# Sequence changes in an antibody Fv modelled against a Buchnera Mur ligase domain

## The starting design

The starting design was an antibody Fv that sat against its target mainly through CDR-H2, CDR-H3 and CDR-L3. The target was a Mur ligase domain-containing protein from Buchnera aphidicola, of which the sequence shown may be a single domain.

Target: MNTINIKTHNFFKKKSFNNIHFIGIGGSGMNGIALILLQLGYKISGSDILKTEITKKLIKLGAIVYFNHSKKNIKNIDLIVISSSISLNNEEIIEGKKKKFLYY

Starting design: VH: QVQLQQSGPRLVRPSQTLSLTCAISGDSITSISKSWSWIRQSPSRGLEWLGRTLLIDGWVNDYAVSVKSRITVNPDTSRNQFTLQLNSVTPEDTALYYCARAGFLTRGGPFTIIYWGQGTLVTVSS VL: QSALTQPASVSGSPGQSITISCTGTSSNIGGGGDVSWYQQHPDKAPKVLLYENSKRPSGVSSRFSGSKSGNTASLTISGLQAEDQADYHCSSQTGPGIYVFGGGTKLTVL

A model of the two together, with the target as the first chain:
């Protein structure tokens, strides 16, 4: 965990990725990474269809969470991180391709 | 109550290393969602953020581009303090140096610098 | 050269409202970087007045308000009082936990 998180932070700094959006932010593999990036000072947003204790915690710690999947959620975003369970025809993925940086 | 107490020499000769210490009380340097910064202030440049350290799973350091080749910020968990080292100083490094803690104030906020040390005026001259 | 541009000085009379501007670029304020404002009295460390563009910490008077549009942020002080005479600094982020500051504005209360 620590080695991957430090490498990710250094890579994101090199690329100037400051505003990070997570599609499926409440997922088990997504919420931990989002929390670490919040603690590092990144501006974090995400989407998920379910309100859970995890998404409430992310909001409380500073993430902006949308409980839908809409292309309107993709604004001022440098990088989109996508859960493996998200369909490729999702509106946010389609809009995110205009950003040129997707990370699975 | 969080307090940041600074110490260190107030006169440093050119080409030497400027070293300052910030002792923390009322909080821990290992606190989650906090970062520990050095900021300086001069009449010609105003306030200038220099760098930070924070504990995620290991210590992460981030430095301002203007000083990144010369700066090190070191945490000391056993003494609950952190230090600034700025190498190869010139008179341009003469400034009032502050240590500071940043953290979240409210939900959705970025890190905000709230707690500042008392300041240490460091003069760099022969 | 400060990364954010502020007027060097502003002045006002007690009871008036004044506004201090802070102009950046697309790499900070214009790129979504949140703005903070700090008040600094002589020989004192800065004190945060506003964060996230317009939010006030507990204990800061509602006379202080903020806004942001495009590359420019503004601090407005209403009902100006003598103790408001101080230096005012804006800041923004250009990366996670990475800050830039304005050059500062000296407010004189006449």
């Amino acid at each position: 965990m620590n080695t991957i998180n430090i490498k990710t932070h250094n890579f994101f700094k090199k690329k100037s990725f400051n505003n990070i959006h997570f599609i499926g932010i409440g997922g088990s593999g997504m919420n931990g990474i989002a929390l670490i990036l919040l603690q590092l000072g990144y501006k974090i947003s995400g989407s998920d269809i379910l309100k859970t204790e995890i998404t409430k915690k992310l909001i409380k710690l500073g993430a902006i969470v949308y409980f839908n999947h809409s292309k309107k959620n993709i604004k001022n975003i440098d990088l989109i991180v996508i859960s493996s369970s998200i369909s490729l025809n999702n509106e946010e993925i389609i809009e995110g391709k205009k950003k040129k940086f997707l990370y699975y | 109550q969080v307090q940041l107490q600074q110490s260190g020499p107030r006169l440093v000769r050119p080409s030497q290393t400027l070293s300052l210490t910030c002792a923390i009380s009322g909080d821990s340097i290992t606190s989650i969602s906090k970062s520990w910064s050095w900021i300086r202030q001069s009449p010609s440049r105003g306030l200038e953020w220099l760098g930070r350290t924070l504990l995620i799973d290991g210590w992460v350091n981030d430095y301002a581009v203007s000083v990144k080749s010369r700066i090190t910020v070191n945490p000391d968990t056993s003494r609950n303090q952190f230090t600034l080292q700025l190498n190869s100083v010139t008179p341009e490094d003469t400034a009032l140096y502050y240590c500071a803690r940043a953290g979240f104030l409210t939900r959705g906020g970025p890190f905000t610098i709230i707690y500042w040390g008392q300041g240490t005026l460091v003069t760099v001259s022969s | 050269q400060s990364a954010l541009t502020q007027p060097a000085s502003v002045s006002g009379s007690p009871g008036q409202s004044i506004t201090i501007s802070c102009t950046g670029t697309s790499s900070n304020i214009g790129g979504g970087g949140d703005v903070s404002w700090y008040q600094q009295h002589p020989d004192k460390a800065p004190k945060v007045l506003l964060y996230e563009n317009s939010k006030r910490p507990s204990g800061v008077s509602s006379r202080f308000s903020g806004s942001k549009s495009g590359n420019t942020a503004s601090l407005t002080i209403s009902g100006l009082q003598a103790e408001d005479q101080a230096d005012y600094h804006c800041s923004s982020q250009t990366g996670p936990g990475i800050y830039v500051f304005g050059g500062g504005t000296k407010l004189t209360v006449l």

All structures and outcomes were computed rather than measured, with each change judged by its predicted effect on the interface. Numbering is sequential along each chain and follows no antibody scheme.

Target Leu40, a helix residue, lay at the centre of the site. Heavy-chain Leu54, Ile56, Val60 and Phe111 surrounded it, and heavy-chain Arg52 hydrogen-bonded to its backbone. Light-chain Pro96 rested on target Gly41 and Tyr42. Salt bridges joined heavy-chain Asp62 to target Lys13 and light-chain Asp34 to target Lys43.

## Round 1: heavy-chain Arg52Glu

Glutamate replaced the CDR-H2 arginine bonded to the backbone of target Leu40. The predicted interface was far less stable, and the starting design remained the running best. The variant could not be placed reliably. Glutamate cannot donate a hydrogen bond to a backbone carbonyl, so the lost bond or the reversed charge may have been responsible.

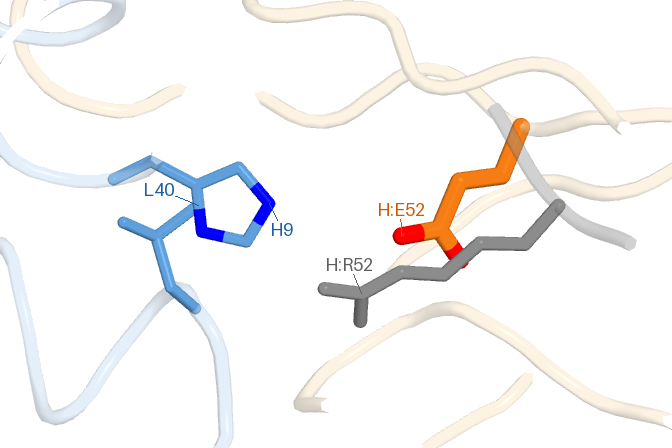
Heavy-chain Arg52Glu near target His9 and Leu40, with the old side chain gray, the new one orange and target residues blue. These views use one predicted model apiece and draw its polar contacts as dashes; some don't hold up in repeat predictions, and the text doesn't count them.

## Round 2: light-chain Gly95Leu

Leucine was tried in place of a CDR-L3 glycine that grazed target Asn18. Modelled binding dropped, and the change was discarded. The leucine met target Ser16, and light-chain Pro96 reached target Asn18. These added contacts did not explain the drop, though a bulky residue may have strained the loop.

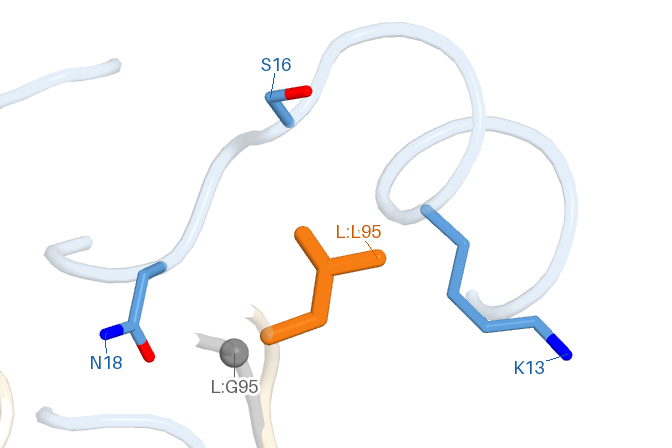
Light-chain Gly95Leu near target Lys13, Ser16 and Asn18.

## Round 3: heavy-chain Ile56Val + Phe104Arg + Phe111Ser + light-chain Gln93His

In the heavy chain, Ile56 had contacted target Ile36, Gln39 and Leu40, Phe104 had brushed target Leu38 and Leu61, and Phe111 had covered target Gln39 to Gly41. Light-chain Gln93 had just reached target Gly41. Predicted binding rose, and the variant became the running best.

Val56 kept the isoleucine's contacts and added target Met1, while Arg104 lay against target Gln39. Ser111 and His93 made no lasting contact. Arginine may have suited this partly polar surface better than phenylalanine, but no single change could be credited.

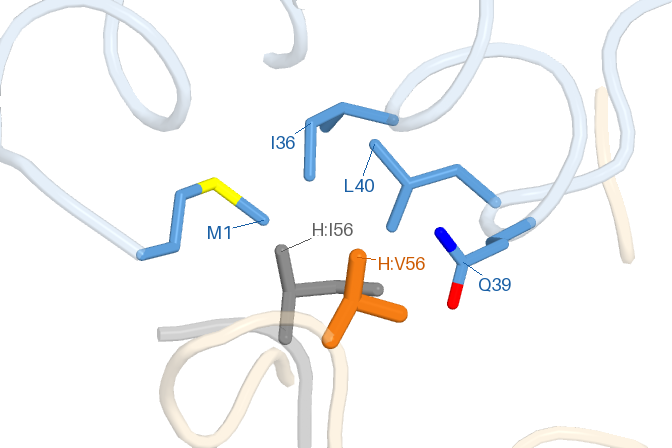
Heavy-chain Ile56Val near target Met1, Ile36, Gln39 and Leu40.

## Round 4: light-chain Pro96Phe

The proline had rested on target Gly41 and Tyr42. The phenylalanine variant was predicted to bind about as well as the running best and was not kept. The pose shifted, placing the ring against target Lys13, Ser16, Phe17 and Asn18, and heavy-chain Arg104 bonded to the backbone of target Lys60. One set of contacts was apparently traded for another of similar value.

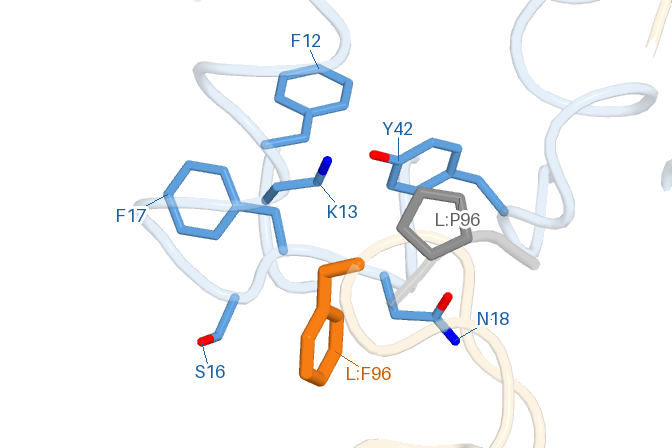
Light-chain Pro96Phe near target Lys13, Ser16, Phe17 and Asn18, with the old binder laid onto the new pose.

## Round 5: heavy-chain Val56Glu + Arg104Thr

Val56 had touched target Met1, Ile36, Gln39 and Leu40, and Arg104 had touched target Gln39. The pair was predicted to bind far more loosely than the running best and was dropped. No dependable pose emerged. A carboxylate against this largely nonpolar patch was a likely cost, although losing the arginine may have contributed.

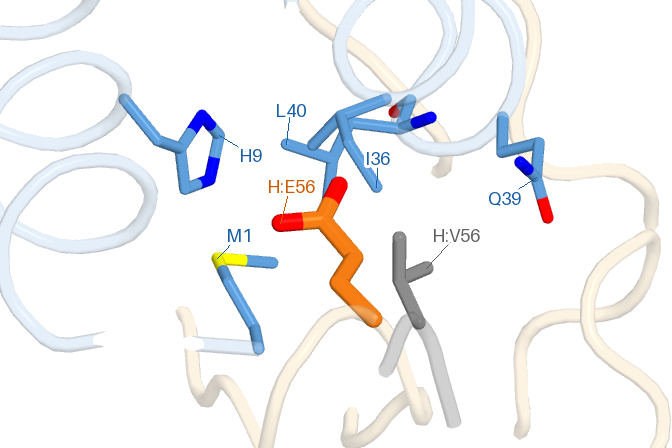
Heavy-chain Val56Glu, laid onto the earlier pose, near target Met1, Ile36, Gln39 and Leu40.

## Round 6: heavy-chain Gly58Asp + light-chain Thr94His

Gly58 had only grazed target Met1, as had Thr94 target Asn18. The modelled interface was about as stable as before, and neither change was kept. Asp58 stayed at the fringe of target Met1, and His94 leaned on target Ser16. Both positions seemed peripheral enough to accept these polar groups.

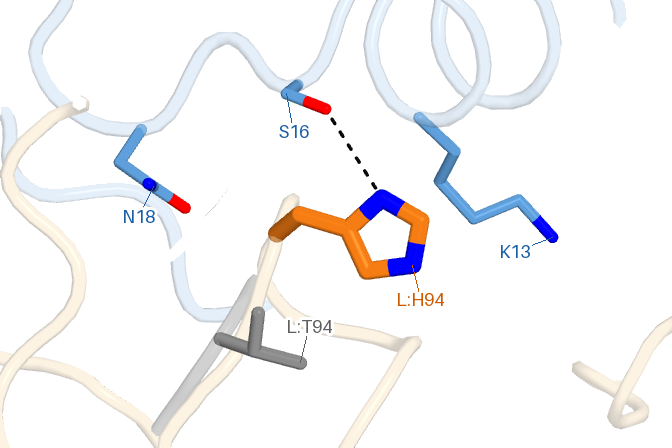
Light-chain Thr94His near target Lys13, Ser16 and Asn18.

## Round 7: heavy-chain Val56Glu + Arg107Leu

Val56 had sat on the patch around target Ile36 and Leu40. Arg107 had bonded to the backbone of target Ile59 and touched target Gly62. With both replaced, computed binding dropped steeply, and the variant was rejected. Its placement was uncertain. Val56Glu was shared with round 5, which suggested a penalty for burying charge, although it was never tested alone.

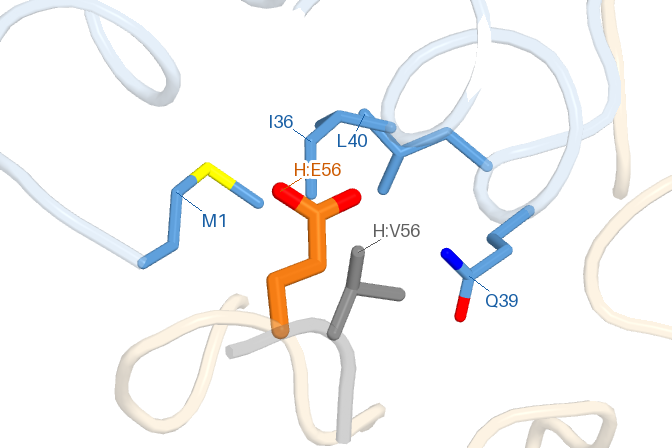
Heavy-chain Val56Glu, laid onto the earlier pose, beside target Met1, Ile36, Gln39 and Leu40.

## Round 8: heavy-chain Thr106Glu + light-chain Pro96Val

Thr106 had skimmed target Leu61 and Gly62, and Pro96 had covered target Gly41 and Tyr42. Predicted binding stayed level, leaving the running best unchanged. Glu106 made no persistent contact. Val96 kept the proline's partners and added target His9 and Asn18, so a compact nonpolar residue seemed an adequate substitute.

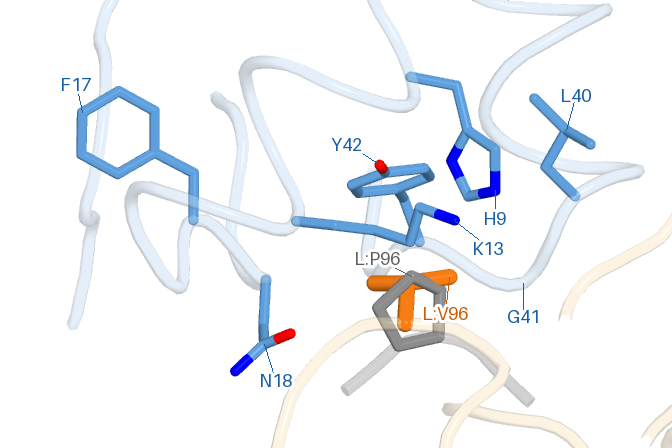
Light-chain Pro96Val near target His9, Asn18, Gly41 and Tyr42.

## Round 9: heavy-chain Leu54Gln + light-chain Pro96Trp

Leu54 had pressed against target Leu40, and Pro96 against target Gly41 and Tyr42. The variant was a far worse predicted binder than the running best and was discarded. It had no well-defined pose. Glutamine may have weakened the nonpolar enclosure of target Leu40, or tryptophan may have been too large even where phenylalanine had been tolerated.

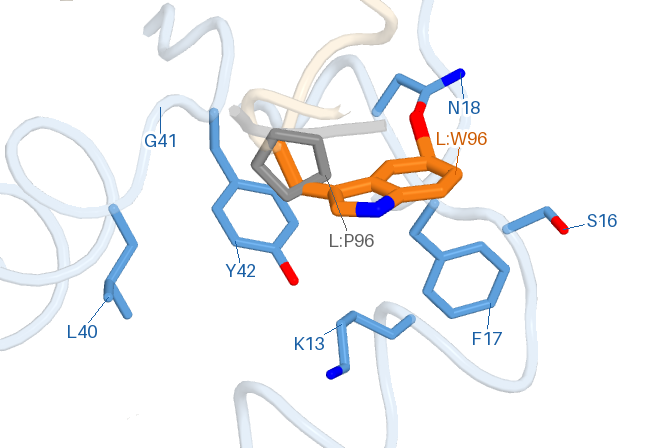
Light-chain Pro96Trp near target Lys13, Phe17, Gly41 and Tyr42.

## Round 10: light-chain Ile98Leu

This CDR-L3 isoleucine had lain along target Lys13. Its leucine isomer was indistinguishable from the running best in predicted binding and was not adopted. Leu98 lost that contact, while heavy-chain Gly108 gained a backbone hydrogen bond to target Gly62 and heavy-chain Pro110 met target Lys43. The loss and gains may have cancelled.

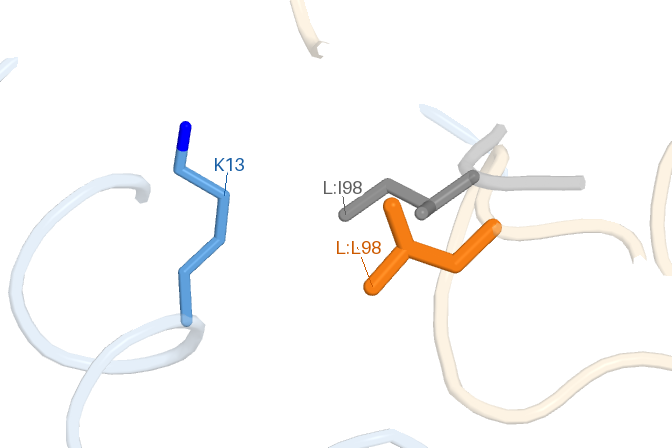
Light-chain Ile98Leu near target Lys13.

## Round 11: light-chain Gly32Leu + Gly95Ala

Gly32 in CDR-L1 had made marginal contact with target Lys43, and Gly95 with target Asn18. The predicted interface became more stable, and both changes were carried forward.

Leu32 reached target Asn19 and the loop of Asn76, Ile77 and Asp78, while Ala95 met target Lys13. The backbone of light-chain Thr94 also bonded to target Ser16. Leucine plausibly widened the interface, and a methyl group may have fitted at position 95 where leucine had been unfavorable. Their contributions were not separated.

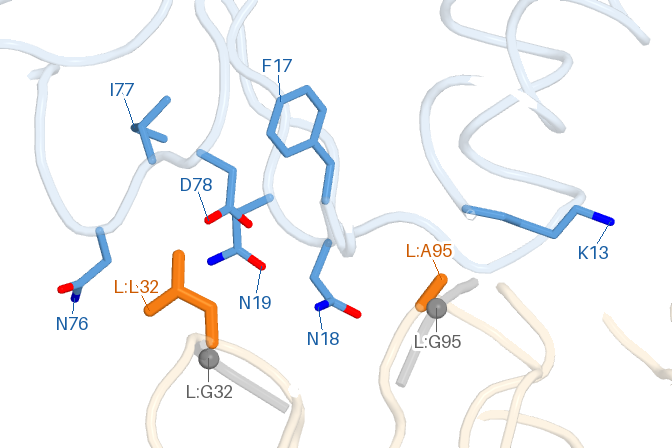
Light-chain Gly32Leu + Gly95Ala near target Lys13, Asn19 and Asn76 to Asp78, with the old binder laid onto the new pose.

## Round 12: heavy-chain Ser111Phe

Ser111, which had no lasting contact, was returned to the starting phenylalanine. Modelled binding rose, giving a new running best. The ring covered target Leu40 and Gly41. Heavy-chain Arg104 now bonded to the backbones of target Leu38 and Tyr42, and heavy-chain Ile32 touched target Leu61.

Glycine leaves the backbone exposed, which probably suited a flat ring and helped seat CDR-H3. Round 3 may therefore have improved despite its serine.

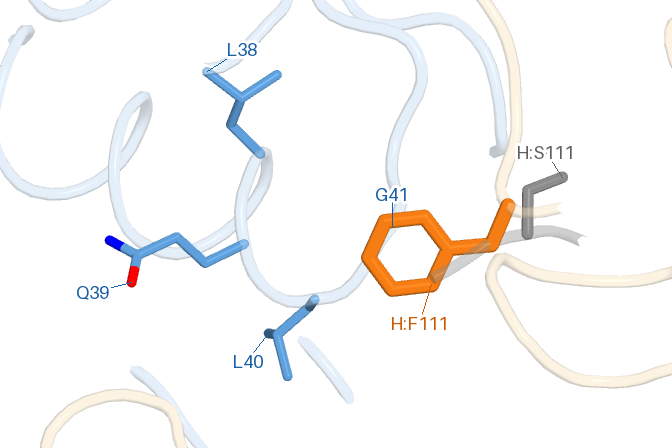
Heavy-chain Ser111Phe near target Leu38, Gln39, Leu40 and Gly41.

## Round 13: heavy-chain Ile32Pro + Arg52Lys + Val56Trp + Gly109Leu

Ile32 had touched target Leu61, and Arg52 had bonded to target Leu40. Val56 had contacted target Ile36, Gln39 and Leu40, and Gly109 had brushed target Lys43. Binding was predicted to be far looser, and the variant was rejected. No reliable pose remained. Crowding by tryptophan, lysine's shorter reach and distorted loops were all possible causes.

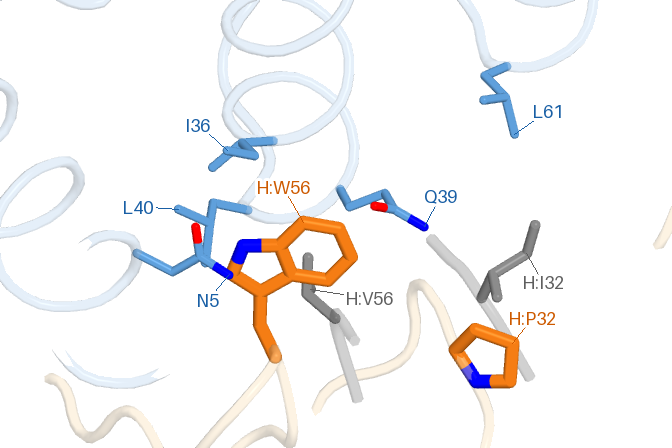
Heavy-chain Val56Trp + Ile32Pro near target Ile36, Gln39, Leu40 and Leu61.

## Round 14: heavy-chain Arg107Leu + Gly108Leu + Gly109Gln + Phe111His

Arg107 had stretched across target Ile59 and Gly62 to Ile64, and Gly108 had bonded backbone to backbone with target Gly62. Gly109 had grazed target Lys43, and Phe111 had covered target Leu40 and Gly41. The computed interface was less stable, and the changes were dropped.

None of the new residues held a contact, and heavy-chain Arg104 lost its bonds to target Leu38 and Tyr42. This suggested that the CDR-H3 contacts depended on one another.

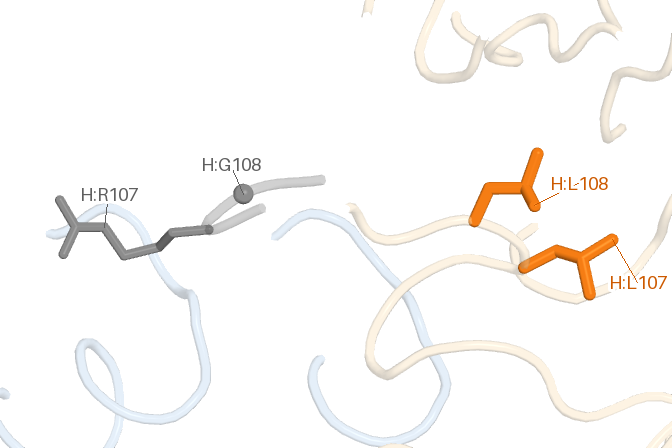
Heavy-chain Arg107Leu + Gly108Leu, with the old binder laid onto the new pose and no target residue close enough to draw.

## Round 15: heavy-chain Ser33Gln

Glutamine was tried in place of a CDR-H1 serine that lightly touched target Leu38, Gln39 and Leu61. Modelled binding held steady, and the serine was retained. Gln33 bonded to the backbone of target Leu61, but heavy-chain Ile32 lost contact with that residue, apparently an even exchange.

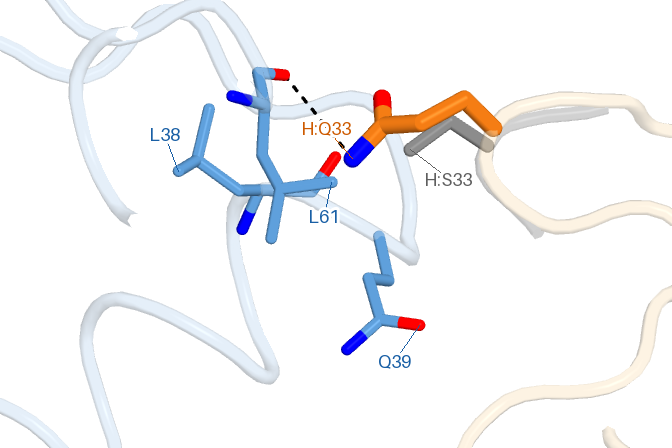
Heavy-chain Ser33Gln near target Leu38, Gln39 and Leu61.

## Round 16: heavy-chain Ser33Val + Ser35Thr + light-chain Leu32Gly + Ala95Gly

Heavy-chain Ser33 had skimmed target Leu38, Gln39 and Leu61, while Ser35 had no steady partner. Light-chain Leu32 had met target Asn19 and Asn76 to Asp78, and Ala95 had met target Lys13. Predicted binding stayed level, and the running best stood.

Val33 settled against target Gln39 and Leu61, Thr35 remained unengaged, and heavy-chain Arg104 gained a bond to the backbone of target Leu61. The glycines gave up their predecessors' contacts, and CDR-L3 lost hydrogen bonds to target Ser16 and Asn18. Heavy-chain gains may have offset light-chain losses.

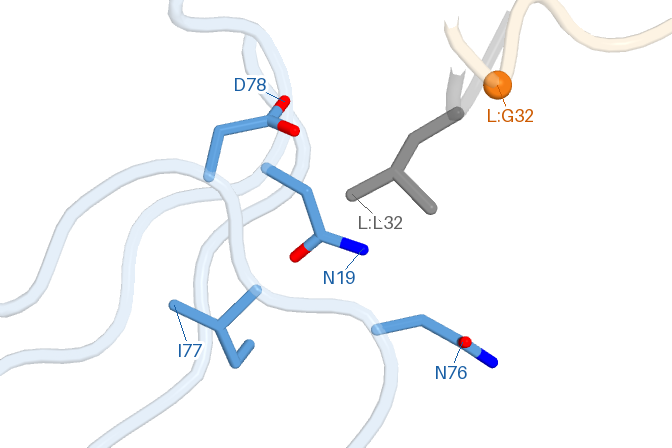
Light-chain Leu32Gly near target Asn19, Asn76, Ile77 and Asp78.

## Round 17: heavy-chain Arg104Met + light-chain Leu32Gly

Arg104 had bonded to the backbones of target Leu38 and Tyr42 and touched target Gly62. Leu32 had rested on target Asn19 and Asn76 to Asp78. The variant was a worse predicted binder than the running best and was not kept.

Met104 only brushed target Leu38, Gln39 and Gly41, and Gly32 scarcely reached target Asn18 and Asn19. Methionine lacks arginine's side-chain hydrogen-bond donors, a likely cost, though removing the leucine may also have mattered.

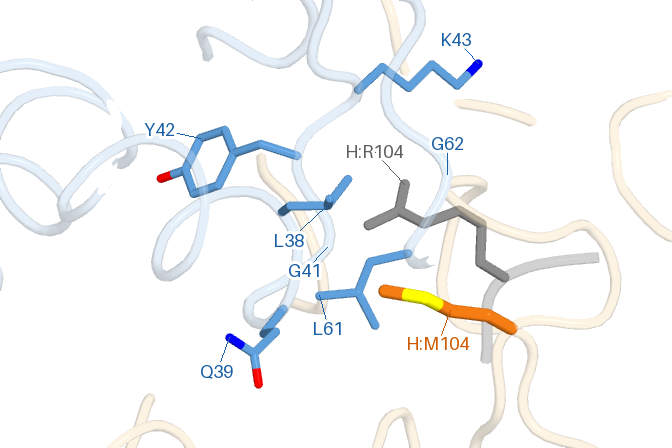
Heavy-chain Arg104Met near target Leu38, Gln39, Gly41, Tyr42 and Gly62.

## Round 18: light-chain Asn28Asp

This CDR-L1 asparagine had no consistent target contact. With aspartate, predicted binding was much like that of the running best, and the change was not adopted. Asp28 also stayed clear of the target, which probably explained the tolerance, although light-chain His93 lost its hydrogen bond to target Asn18.

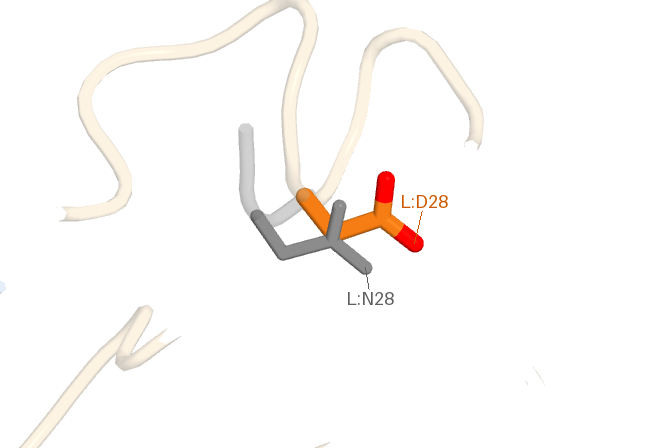
Light-chain Asn28Asp, with no target residue close enough to draw.

## The final design

The round 12 variant ranked best overall. Its interface was confidently modelled, and its predicted binding was far better than that of the starting design. It differed from the start by heavy-chain Ile56Val + Phe104Arg and light-chain Gly32Leu + Gln93His + Gly95Ala.

Final design: VH: QVQLQQSGPRLVRPSQTLSLTCAISGDSITSISKSWSWIRQSPSRGLEWLGRTLLVDGWVNDYAVSVKSRITVNPDTSRNQFTLQLNSVTPEDTALYYCARAGRLTRGGPFTIIYWGQGTLVTVSS VL: QSALTQPASVSGSPGQSITISCTGTSSNIGGLGDVSWYQQHPDKAPKVLLYENSKRPSGVSSRFSGSKSGNTASLTISGLQAEDQADYHCSSHTAPGIYVFGGGTKLTVL

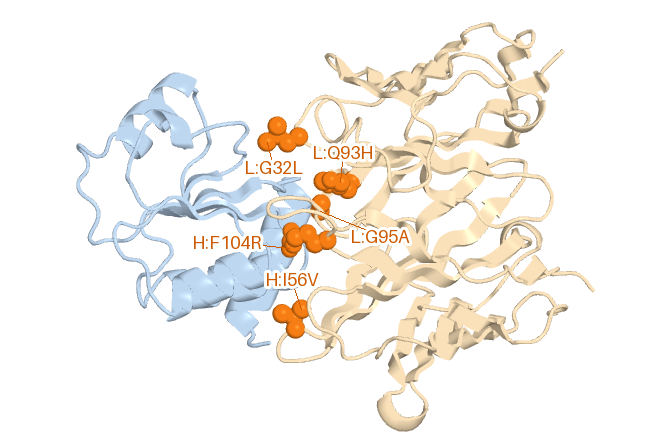
The final complex, with the target pale blue, the binder pale orange and side chains that differ from the start as orange spheres.

## What the predictions favored

The predictions favored a nonpolar enclosure around target Leu40 and Gly41, with aliphatic residues at heavy-chain 54, 56 and 60 and phenylalanine at heavy-chain 111, the only benefit shown by a single change. Around this core they favored hydrogen bonds to exposed target backbone, from heavy-chain Arg52, Arg104 and Gly108. The salt bridges from heavy-chain Asp62 and light-chain Asp34 persisted but were not tested.

The edges were more permissive. Leucine at light-chain 32 with alanine at 95 was favored, though apparently replaceable by contacts elsewhere. Light-chain 28, 94, 96 and 98 and heavy-chain 33, 58 and 106 each accepted some substitution without predicted gain.

The clearest things to avoid were glutamate at heavy-chain 52 and leucine at light-chain 95. Combined changes also argued against charge or great bulk at heavy-chain 56, polarity at heavy-chain 54, and extensive replacement of the CDR-H3 tip.